# Nanobody substitutions against a DUF600 family protein

The target is a DUF600 family protein from Lachnospiraceae.

Target sequence: MDEILFQSIFDELQEGLPEVWKKIVFYASYTEDSYGMKYYVDLGDGEYRDCYSIGNVTNIQLMRLFMNIDKCIAHVRVNLEKEIRWNVMTMIVDSSGSFRTEFDYSDKNEDFISYEKEWKCFYLK

Starting nanobody, numbered sequentially along the chain: QVQLVESGGGLVQAGGSLRLSCAASGLIFELASMGWFRQAPGKEREFVAAIDYSGRTKYADSVKGRFTISRDNSKNTQYLQMNSLKPEDTAVYYCAAALGIFTRYGSLYQYWGQGTQVTVSS

This is the structural model for those sequences.
């Protein structure tokens, strides 16, 4: 179940990636009444670029990509039992196709702005 | 150029109803999360309701059960049906749009209308 979900997410992310990239860090943040998604790409120089700043796809294409990812995630996530219903999923993928997924179960993401600042400090080193 | 234009505001007696509309142009409406915010004199702007691309909704506790947000993508328009109005609902109501997020946080909305006055008399 989770493997199919993660593969579906990665399939969508690939539609938004340039041909050459080294590492992606993607997050999906959900609260009871909100959600947001973004990814960052290291093109090989050790600097992460916001998905909207790369320029290889339009903002419209990115928004459709995130809508498609939400369609994959939302009903699966809401059907998880409360104890395992994550609030933030971080997916880290390298160019070999190896990936790992990390989950945050805290409600700290209720403040999206503060949460994203801390998340970037932790994941985009 | 993105424009959000509210209509349907006015003066109404307590217990009455109003329906606000917000017509959008210059954005891809079907991808946007749409919201309503309000600001009473001397108070900070507060969240009222939001609806995302799939029809998921969120309401402020103070309006839950009385207000209903909806959208019609074919008309690029969102609506706020306001029933059982109270004097504390008196405010300027703002239409807002957010791309890439579904949220109650007004600072994350990229586009704003000019507002429409709603006045509820006792």
């Amino acid at each position: 179940m989770d493997e199919i979900l993660f593969q579906s997410i990665f399939d969508e992310l690939q539609e938004g990636l340039p041909e050459v990239w080294k590492k992606i860090v993607f997050y999906a943040s959900y609260t009871e009444d909100s959600y947001g998604m973004k990814y960052y790409v290291d093109l090989g120089d050790g600097e992460y670029r916001d998905c909207y700043s790369i320029g290889n796809v339009t903002n419209i294409q990115l928004m459709r990509l995130f809508m498609n990812i939400d369609k994959c995630i939302a009903h699966v996530r809401v059907n998880l039992e409360k104890e395992i219903r994550w609030n933030v999923m971080t997916m880290i993928v390298d160019s070999s196709g190896s990936f790992r997924t990390e989950f945050d179960y805290s409600d700290k993401n209720e403040d999206f702005i503060s949460y994203e600042k801390e998340w970037k400090c932790f994941y985009l080193k | 150029q993105v424009q959000l234009v509210e209509s349907g505001g006015g003066l109404v007696q307590a217990g009455g109803s109003l329906r606000l509309s917000c017509a959008a142009s210059g954005l891809i409406f079907e991808l946007a999360s749409m919201g309503w915010f309000r600001q009473a004199p001397g108070k900070e702007r507060e969240f009222v309701a939001a609806i995302d691309y799939s029809g998921r909704t969120k309401y402020a506790d103070s309006v839950k059960g009385r207000f209903t947000i909806s959208r019609d993508n074919s008309k690029n328009t969102q609506y706020l049906q306001m029933n059982s109005l109270k004097p504390e609902d008196t405010a300027v109501y703002y239409c807002a749009a957010a791309l890439g997020i579904f949220t109650r946080y007004g600072s994350l909305y990229q586009y704003w209308g000019q507002g429409t006055q709603v006045t509820v008399s006792s």

Every structure here is a prediction, and every statement about binding comes from computed assessments of those interfaces rather than from measurement.

## CDR2 at the helical face

The first mutant carries Y53F. In the starting nanobody, Tyr53 of CDR2 lies against the target's Met67 and hydrogen bonds to its Asp70. The substitution is expected to reduce affinity sharply, so the starting design remains the parent sequence. The mutant cannot be placed reliably on the target. Phenylalanine keeps the ring but lacks the hydroxyl, which suggests that the bond to Asp70 matters.

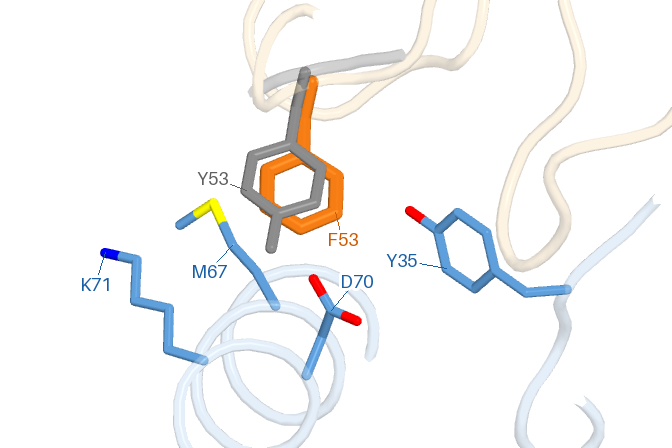
Y53F near target Tyr35, Met67, Asp70 and Lys71, with the old side chain in gray, the new one in orange and target residues in blue. Here and below, any dashes link polar atoms that lie close in one sampled model; only those that persist from model to model count as bonds in the text.

## CDR3 between strand and helices

S107V replaces a CDR3 serine that only grazes target Ile113. A large loss of affinity is expected, and no dependable binding mode emerges. So slight a contact does not explain the result, though a branched side chain might disturb the loop's shape.

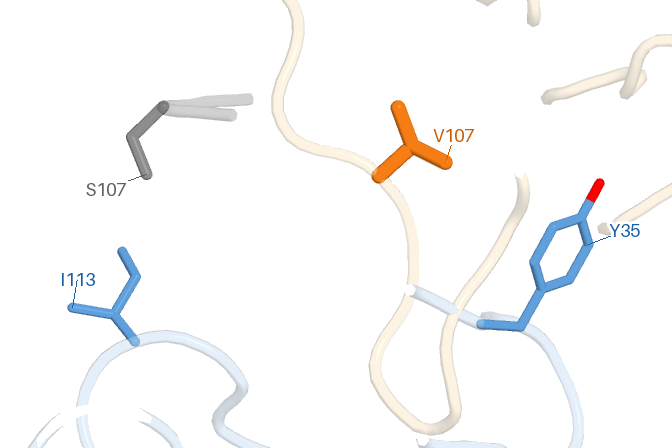
S107V laid onto the parent's pose, with target Tyr35 and Ile113.

In the same loop, T103Q lengthens a threonine that makes marginal contact with target Ser34. This mutant is also expected to have much lower affinity. Its placement is uncertain, and the cause is unclear; the compact threonine may fit where glutamine cannot.

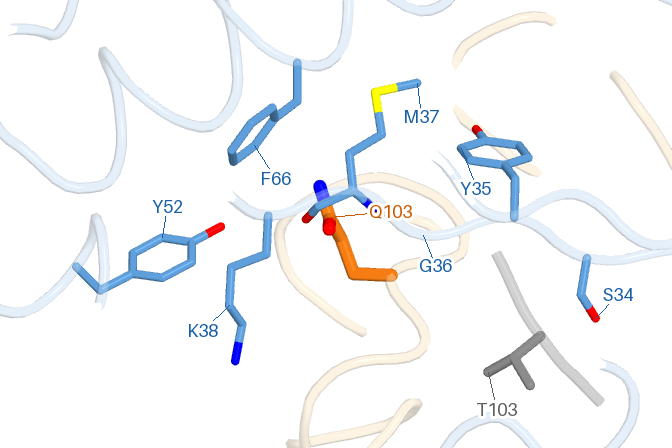
T103Q laid onto the parent's pose, with target residues including Ser34, Tyr35, Gly36 and Met37.

L99G removes a CDR3 side chain that rests on target Met63. The substitution is expected to enhance affinity greatly, and the mutant becomes the parent sequence. The backbone of Gly99 hydrogen bonds to target Tyr52, while neighboring Gly100 forms a backbone-to-backbone bond with target Met37.

Further away, the nanobody's Tyr53 gains contact with target Lys71, and its Lys58 trades packing on target Asp33 for a bond to that residue's backbone. Nanobody Arg56 loses its hydrogen bond to target Tyr35, and Ile101 leaves target Phe112. Glycine's small size and flexibility probably let CDR3 settle against the target's strand, which outweighs these losses.

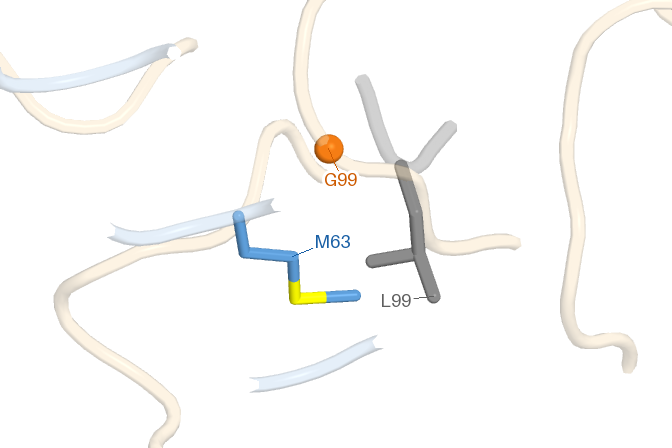
L99G beside target Met63.

The next mutant combines G99V and Y111P in CDR3. In the parent, Gly99 bonds through its backbone to target Tyr52, and Tyr111 hydrogen bonds to target Asn59 while leaning on Met63. Together the substitutions are expected to reduce affinity severely, and the complex is not modelled with confidence. Valine could crowd the loop, and proline removes the tyrosine's ring and hydroxyl while constraining the backbone. Their effects cannot be separated.

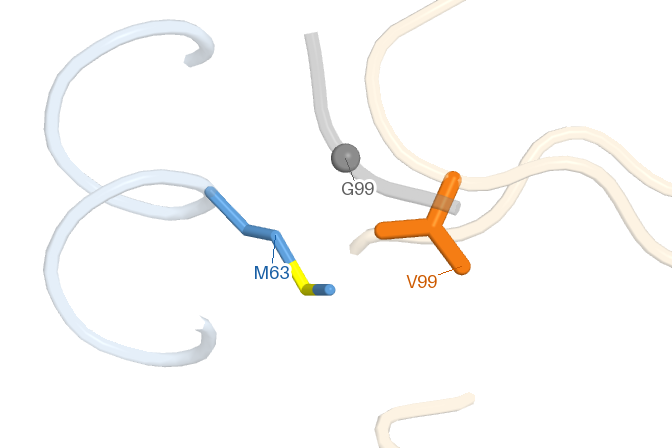
G99V, from the double mutant, beside target Met63.

T103I revisits the nanobody's Thr103, which in the current parent hydrogen bonds to target Glu110 and contacts Phe112. Affinity is expected to fall steeply, with no trustworthy pose for the mutant. Isoleucine keeps threonine's branching but has no hydroxyl. Taken with the glutamine mutant, this suggests that the position needs a side chain that is both small and polar.

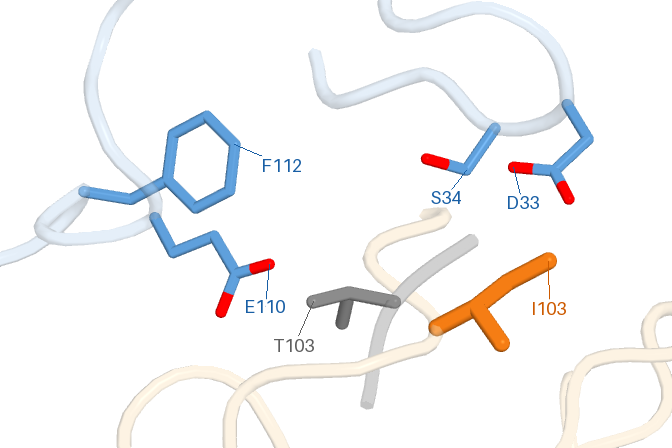
T103I among target Asp33, Ser34, Glu110 and Phe112.

G99F puts an aromatic ring on the CDR3 residue whose backbone bonds to target Tyr52. This single substitution is expected to reduce affinity greatly. No convincing complex is predicted, consistent with the idea that bulk here keeps the loop from seating.

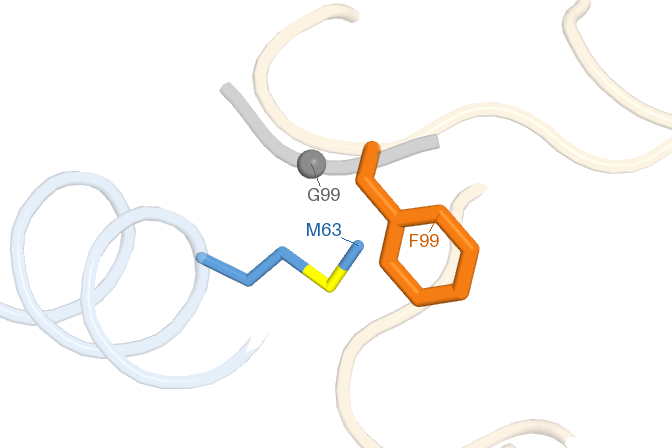
G99F next to target Met63.

F102M and Y111R come together in another CDR3 mutant. Phe102 covers target Asp33 and Tyr35 and pairs its backbone with that of Tyr35, while Tyr111 engages target Asn59 and Met63. The pair is expected to bring a large drop in affinity.

Met102 keeps the backbone bond and the packing on target Tyr35, but loses Asp33. Arg111 merely brushes target Asn59. The hydrogen bonds from nanobody Lys58 to target Asp33 and from nanobody Gln110 to target Tyr52 also disappear. Position 111 loses more of its contacts, but neither substitution can be blamed alone.

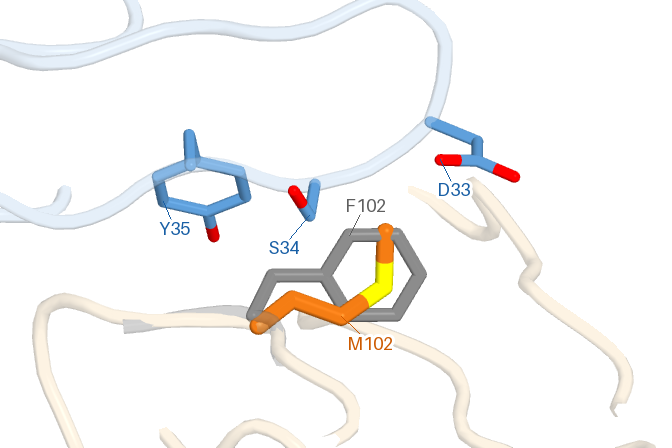
F102M, from the double mutant, with target Asp33, Ser34 and Tyr35.

## CDR1 near the target's Tyr35

S33E introduces a longer, charged side chain at the nanobody's Ser33, a CDR1 residue in faint contact with target Tyr35. Much weaker affinity is expected, and the mutant finds no reliable placement. There may be little room here, and a partly buried carboxylate would be costly.

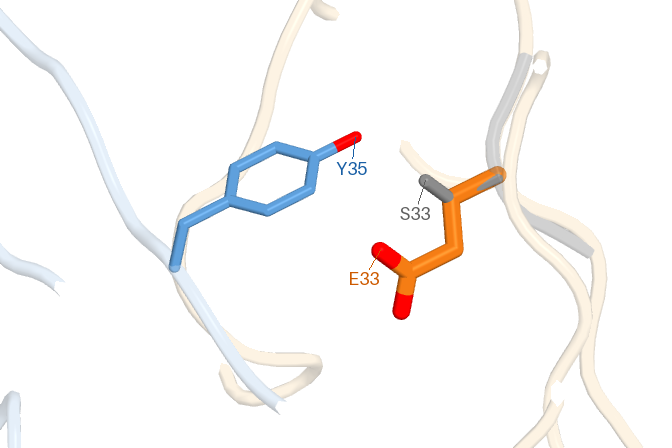
S33E laid onto the parent's pose, beside target Tyr35.

Another CDR1 mutant pairs I28K with S33W. Ile28 sits against target Ile60, and Ser33 just reaches target Tyr35. The combination is expected to reduce affinity substantially.

Lys28 still contacts target Ile60, and Trp33 hydrogen bonds to target Tyr35 while packing against that residue, Phe66 and Met67. The nanobody shifts, however, and although this parts its Asp52 from the like-charged target Asp70, the new arrangement fares worse. Tryptophan may force the shift, or lysine may be a poor partner for a hydrophobic residue. Added contacts need not mean a better fit.

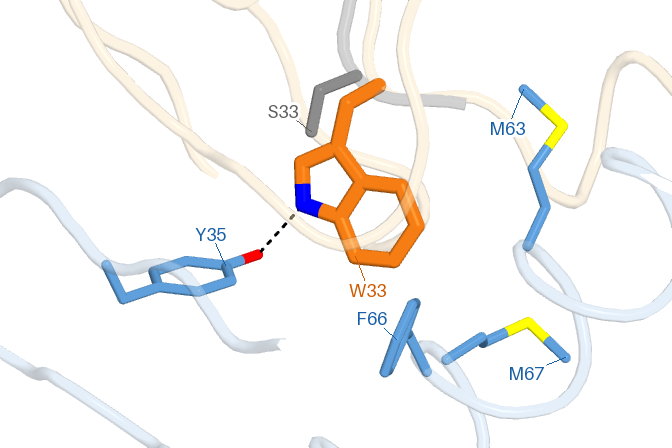
S33W, from the double mutant, with target Tyr35, Met63, Phe66 and Met67.

## The strand edge and neighboring helices

I101F changes the CDR3 residue that lies over target Gly36. It is expected to enhance affinity, and the mutant is carried forward as the parent sequence. Phe101 stays on Gly36, and adjacent Phe102 gains contact with target Ser34. Because glycine has no side chain, it likely leaves a flat patch of strand that a ring covers well.

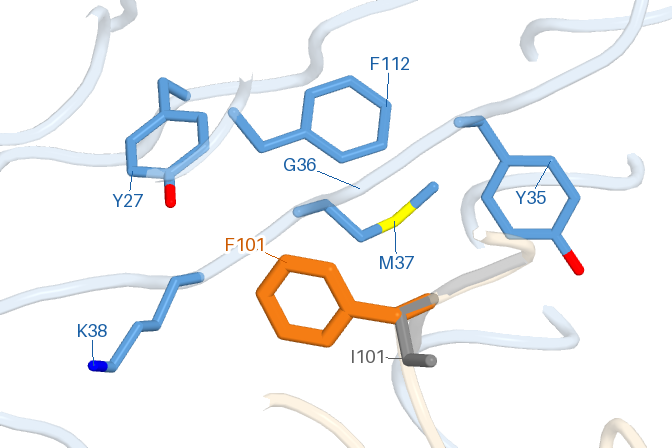
I101F with target Tyr27, Tyr35, Gly36, Met37, Lys38 and Phe112.

Next door, F102L replaces the ring that spans target Asp33, Ser34 and Tyr35. Affinity is expected to stay essentially unchanged, and the parent keeps its phenylalanine. Leu102 loses Asp33 but preserves the other packing and the backbone bond to Tyr35, while nanobody Gln110 gains packing against target Tyr52. A sizeable hydrophobic side chain appears sufficient here, even without a ring.

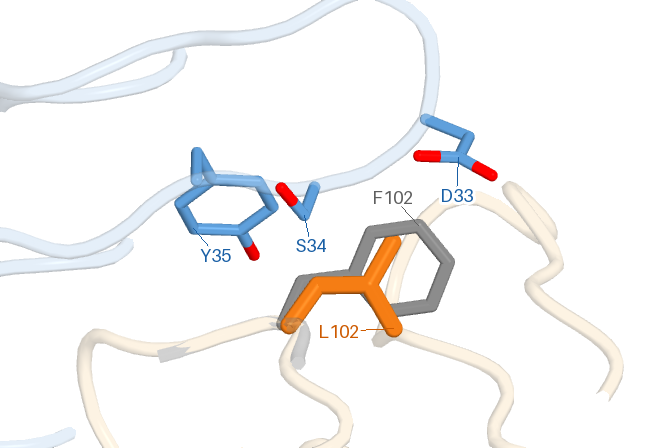
F102L against target Asp33, Ser34 and Tyr35.

A32L and R56K alter CDR1 and CDR2 at once. Ala32 scarcely reaches target Met63, whereas Arg56 rests on target Tyr35 and forms a salt bridge with Asp70. A gain in affinity is expected, and both substitutions enter the parent sequence.

Leu32 now packs against target Met63, while Lys56 gives up the salt bridge and only skims Tyr35. Nanobody Asp52 gains packing on target Tyr35, and Phe101 on target Met37. Better hydrophobic coverage of Met63 is a plausible reason, but neither substitution is tested alone.

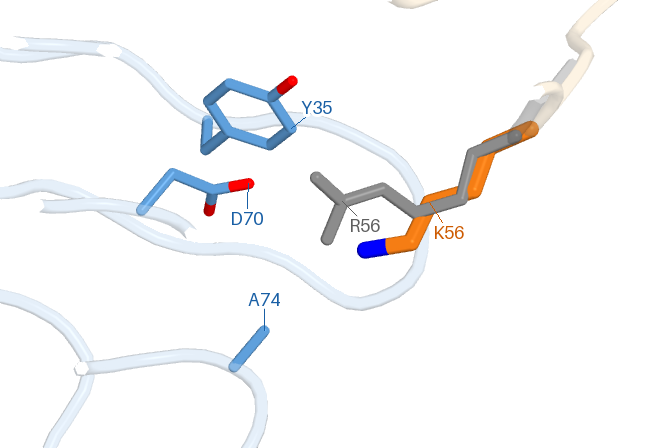
R56K, from the double mutant, with target Tyr35, Asp70 and Ala74.

G99N adds a polar side chain to the CDR3 glycine, which by now has only light contact with target Tyr52 and Met63. The substitution is expected to reduce affinity. Asn99 packs against both residues and hydrogen bonds to Tyr52 through its backbone and side chain, yet Phe101 loses contact with target Lys38. As with the other side chains tried here, the local contacts probably come at the expense of the loop's overall fit.

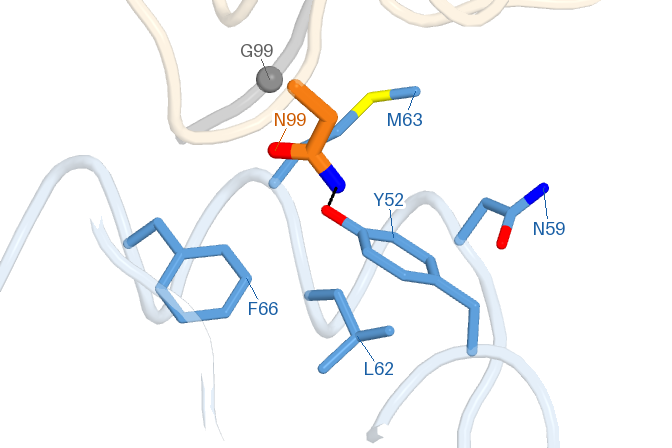
G99N among target Tyr52, Asn59, Leu62, Met63 and Phe66.

F102S shrinks the CDR3 side chain covering target Asp33, Ser34 and Tyr35. For this mutant, a major reduction in affinity is expected, and the binding mode becomes uncertain. Serine could in principle make the same backbone bond, so the contrast with leucine points to a need for hydrophobic bulk.

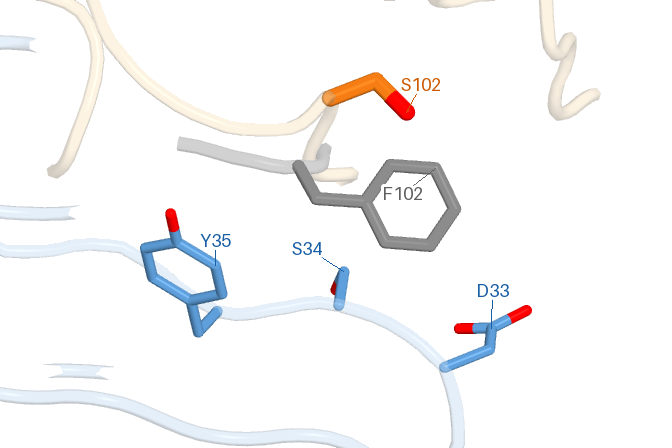
F102S by target Asp33, Ser34 and Tyr35.

Y53E and Y105I replace tyrosines in CDR2 and CDR3. Tyr53 lies along target Met67, Asp70 and Lys71 and hydrogen bonds to Asp70. Tyr105 bonds to the backbone of target Glu110 and rests on Phe112 and Ile113. Changing both is expected to reduce affinity drastically, and no credible pose results. Glutamate may be repelled by Asp70, and isoleucine has no hydroxyl to offer Glu110; either or both could be responsible.

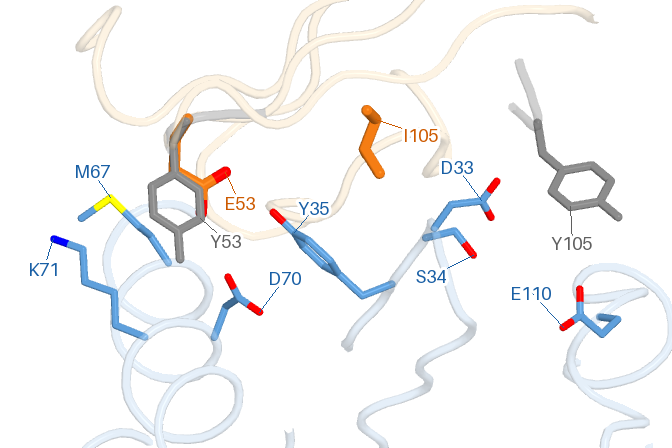
Y53E and Y105I laid onto the parent's pose, with target residues including Met67, Asp70, Lys71 and Glu110.

G100K places a long, charged side chain on the CDR3 glycine that pairs its backbone with target Met37. Affinity is expected to be far lower, and the predicted placement is unreliable. Such a close approach between backbones probably leaves no space for lysine, or requires a conformation that favors glycine.

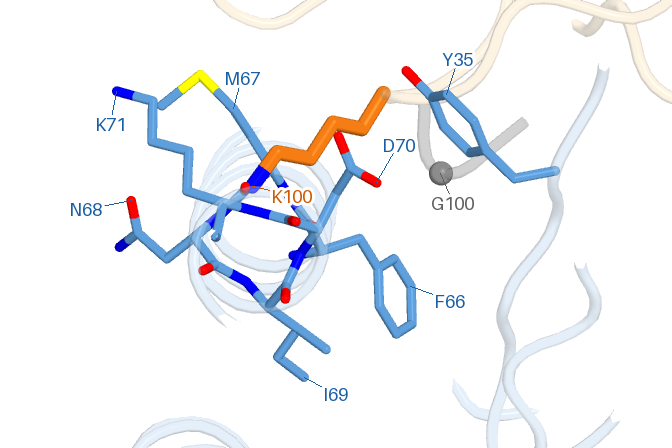
G100K laid onto the parent's pose, with target residues including Tyr35, Phe66, Met67 and Asp70.

## The assembled interface

The best design carries A32L, R56K, L99G and I101F. Its interface is predicted with confidence, and these substitutions together are expected to enhance affinity greatly over the starting nanobody.

Final sequence: QVQLVESGGGLVQAGGSLRLSCAASGLIFELLSMGWFRQAPGKEREFVAAIDYSGKTKYADSVKGRFTISRDNSKNTQYLQMNSLKPEDTAVYYCAAAGGFFTRYGSLYQYWGQGTQVTVSS

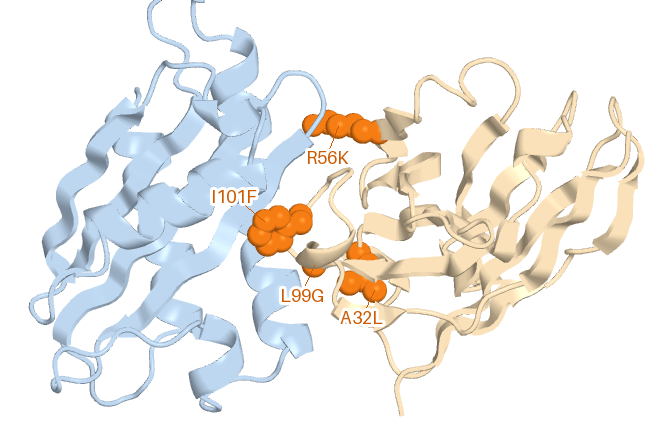
The final complex, with the target in pale blue, the nanobody in pale orange and side chains that differ from the start as orange spheres.

The predictions favor a CDR3 that lies close along the target's strand, with nanobody Gly100 and Phe102 bonding backbone to backbone with target Met37 and Tyr35. Glycine is preferred at positions 99 and 100. Position 101 suits an aromatic ring, which in the final model contacts target Tyr27, Gly36, Met37, Lys38 and Phe112. Position 102 needs hydrophobic bulk, from phenylalanine or leucine.

On the helices, the favored design sets nanobody Ile28 against target Ile60, Leu31 against Arg64 and Met67, and Leu32 against Met63, while Tyr105 and Leu108 cover target Phe112 and Ile113. Its tyrosines also supply hydrogen bonds: Tyr53 to target Asp70, Tyr105 to the backbone of Glu110, and Tyr111 to Asn59. Nanobody Asp52 and Gln110 bond to target Tyr35 and Tyr52 respectively, and Lys58 forms a salt bridge with target Asp33. A salt bridge from position 56 appears dispensable.

The predictions argue against removing the hydroxyl of nanobody Tyr53, adding side chains at 99 or 100, or making 102 small and polar. They also favor keeping the nanobody's small polar residues Ser33, Thr103 and Ser107, since every mutant that enlarges one is expected to have much lower affinity.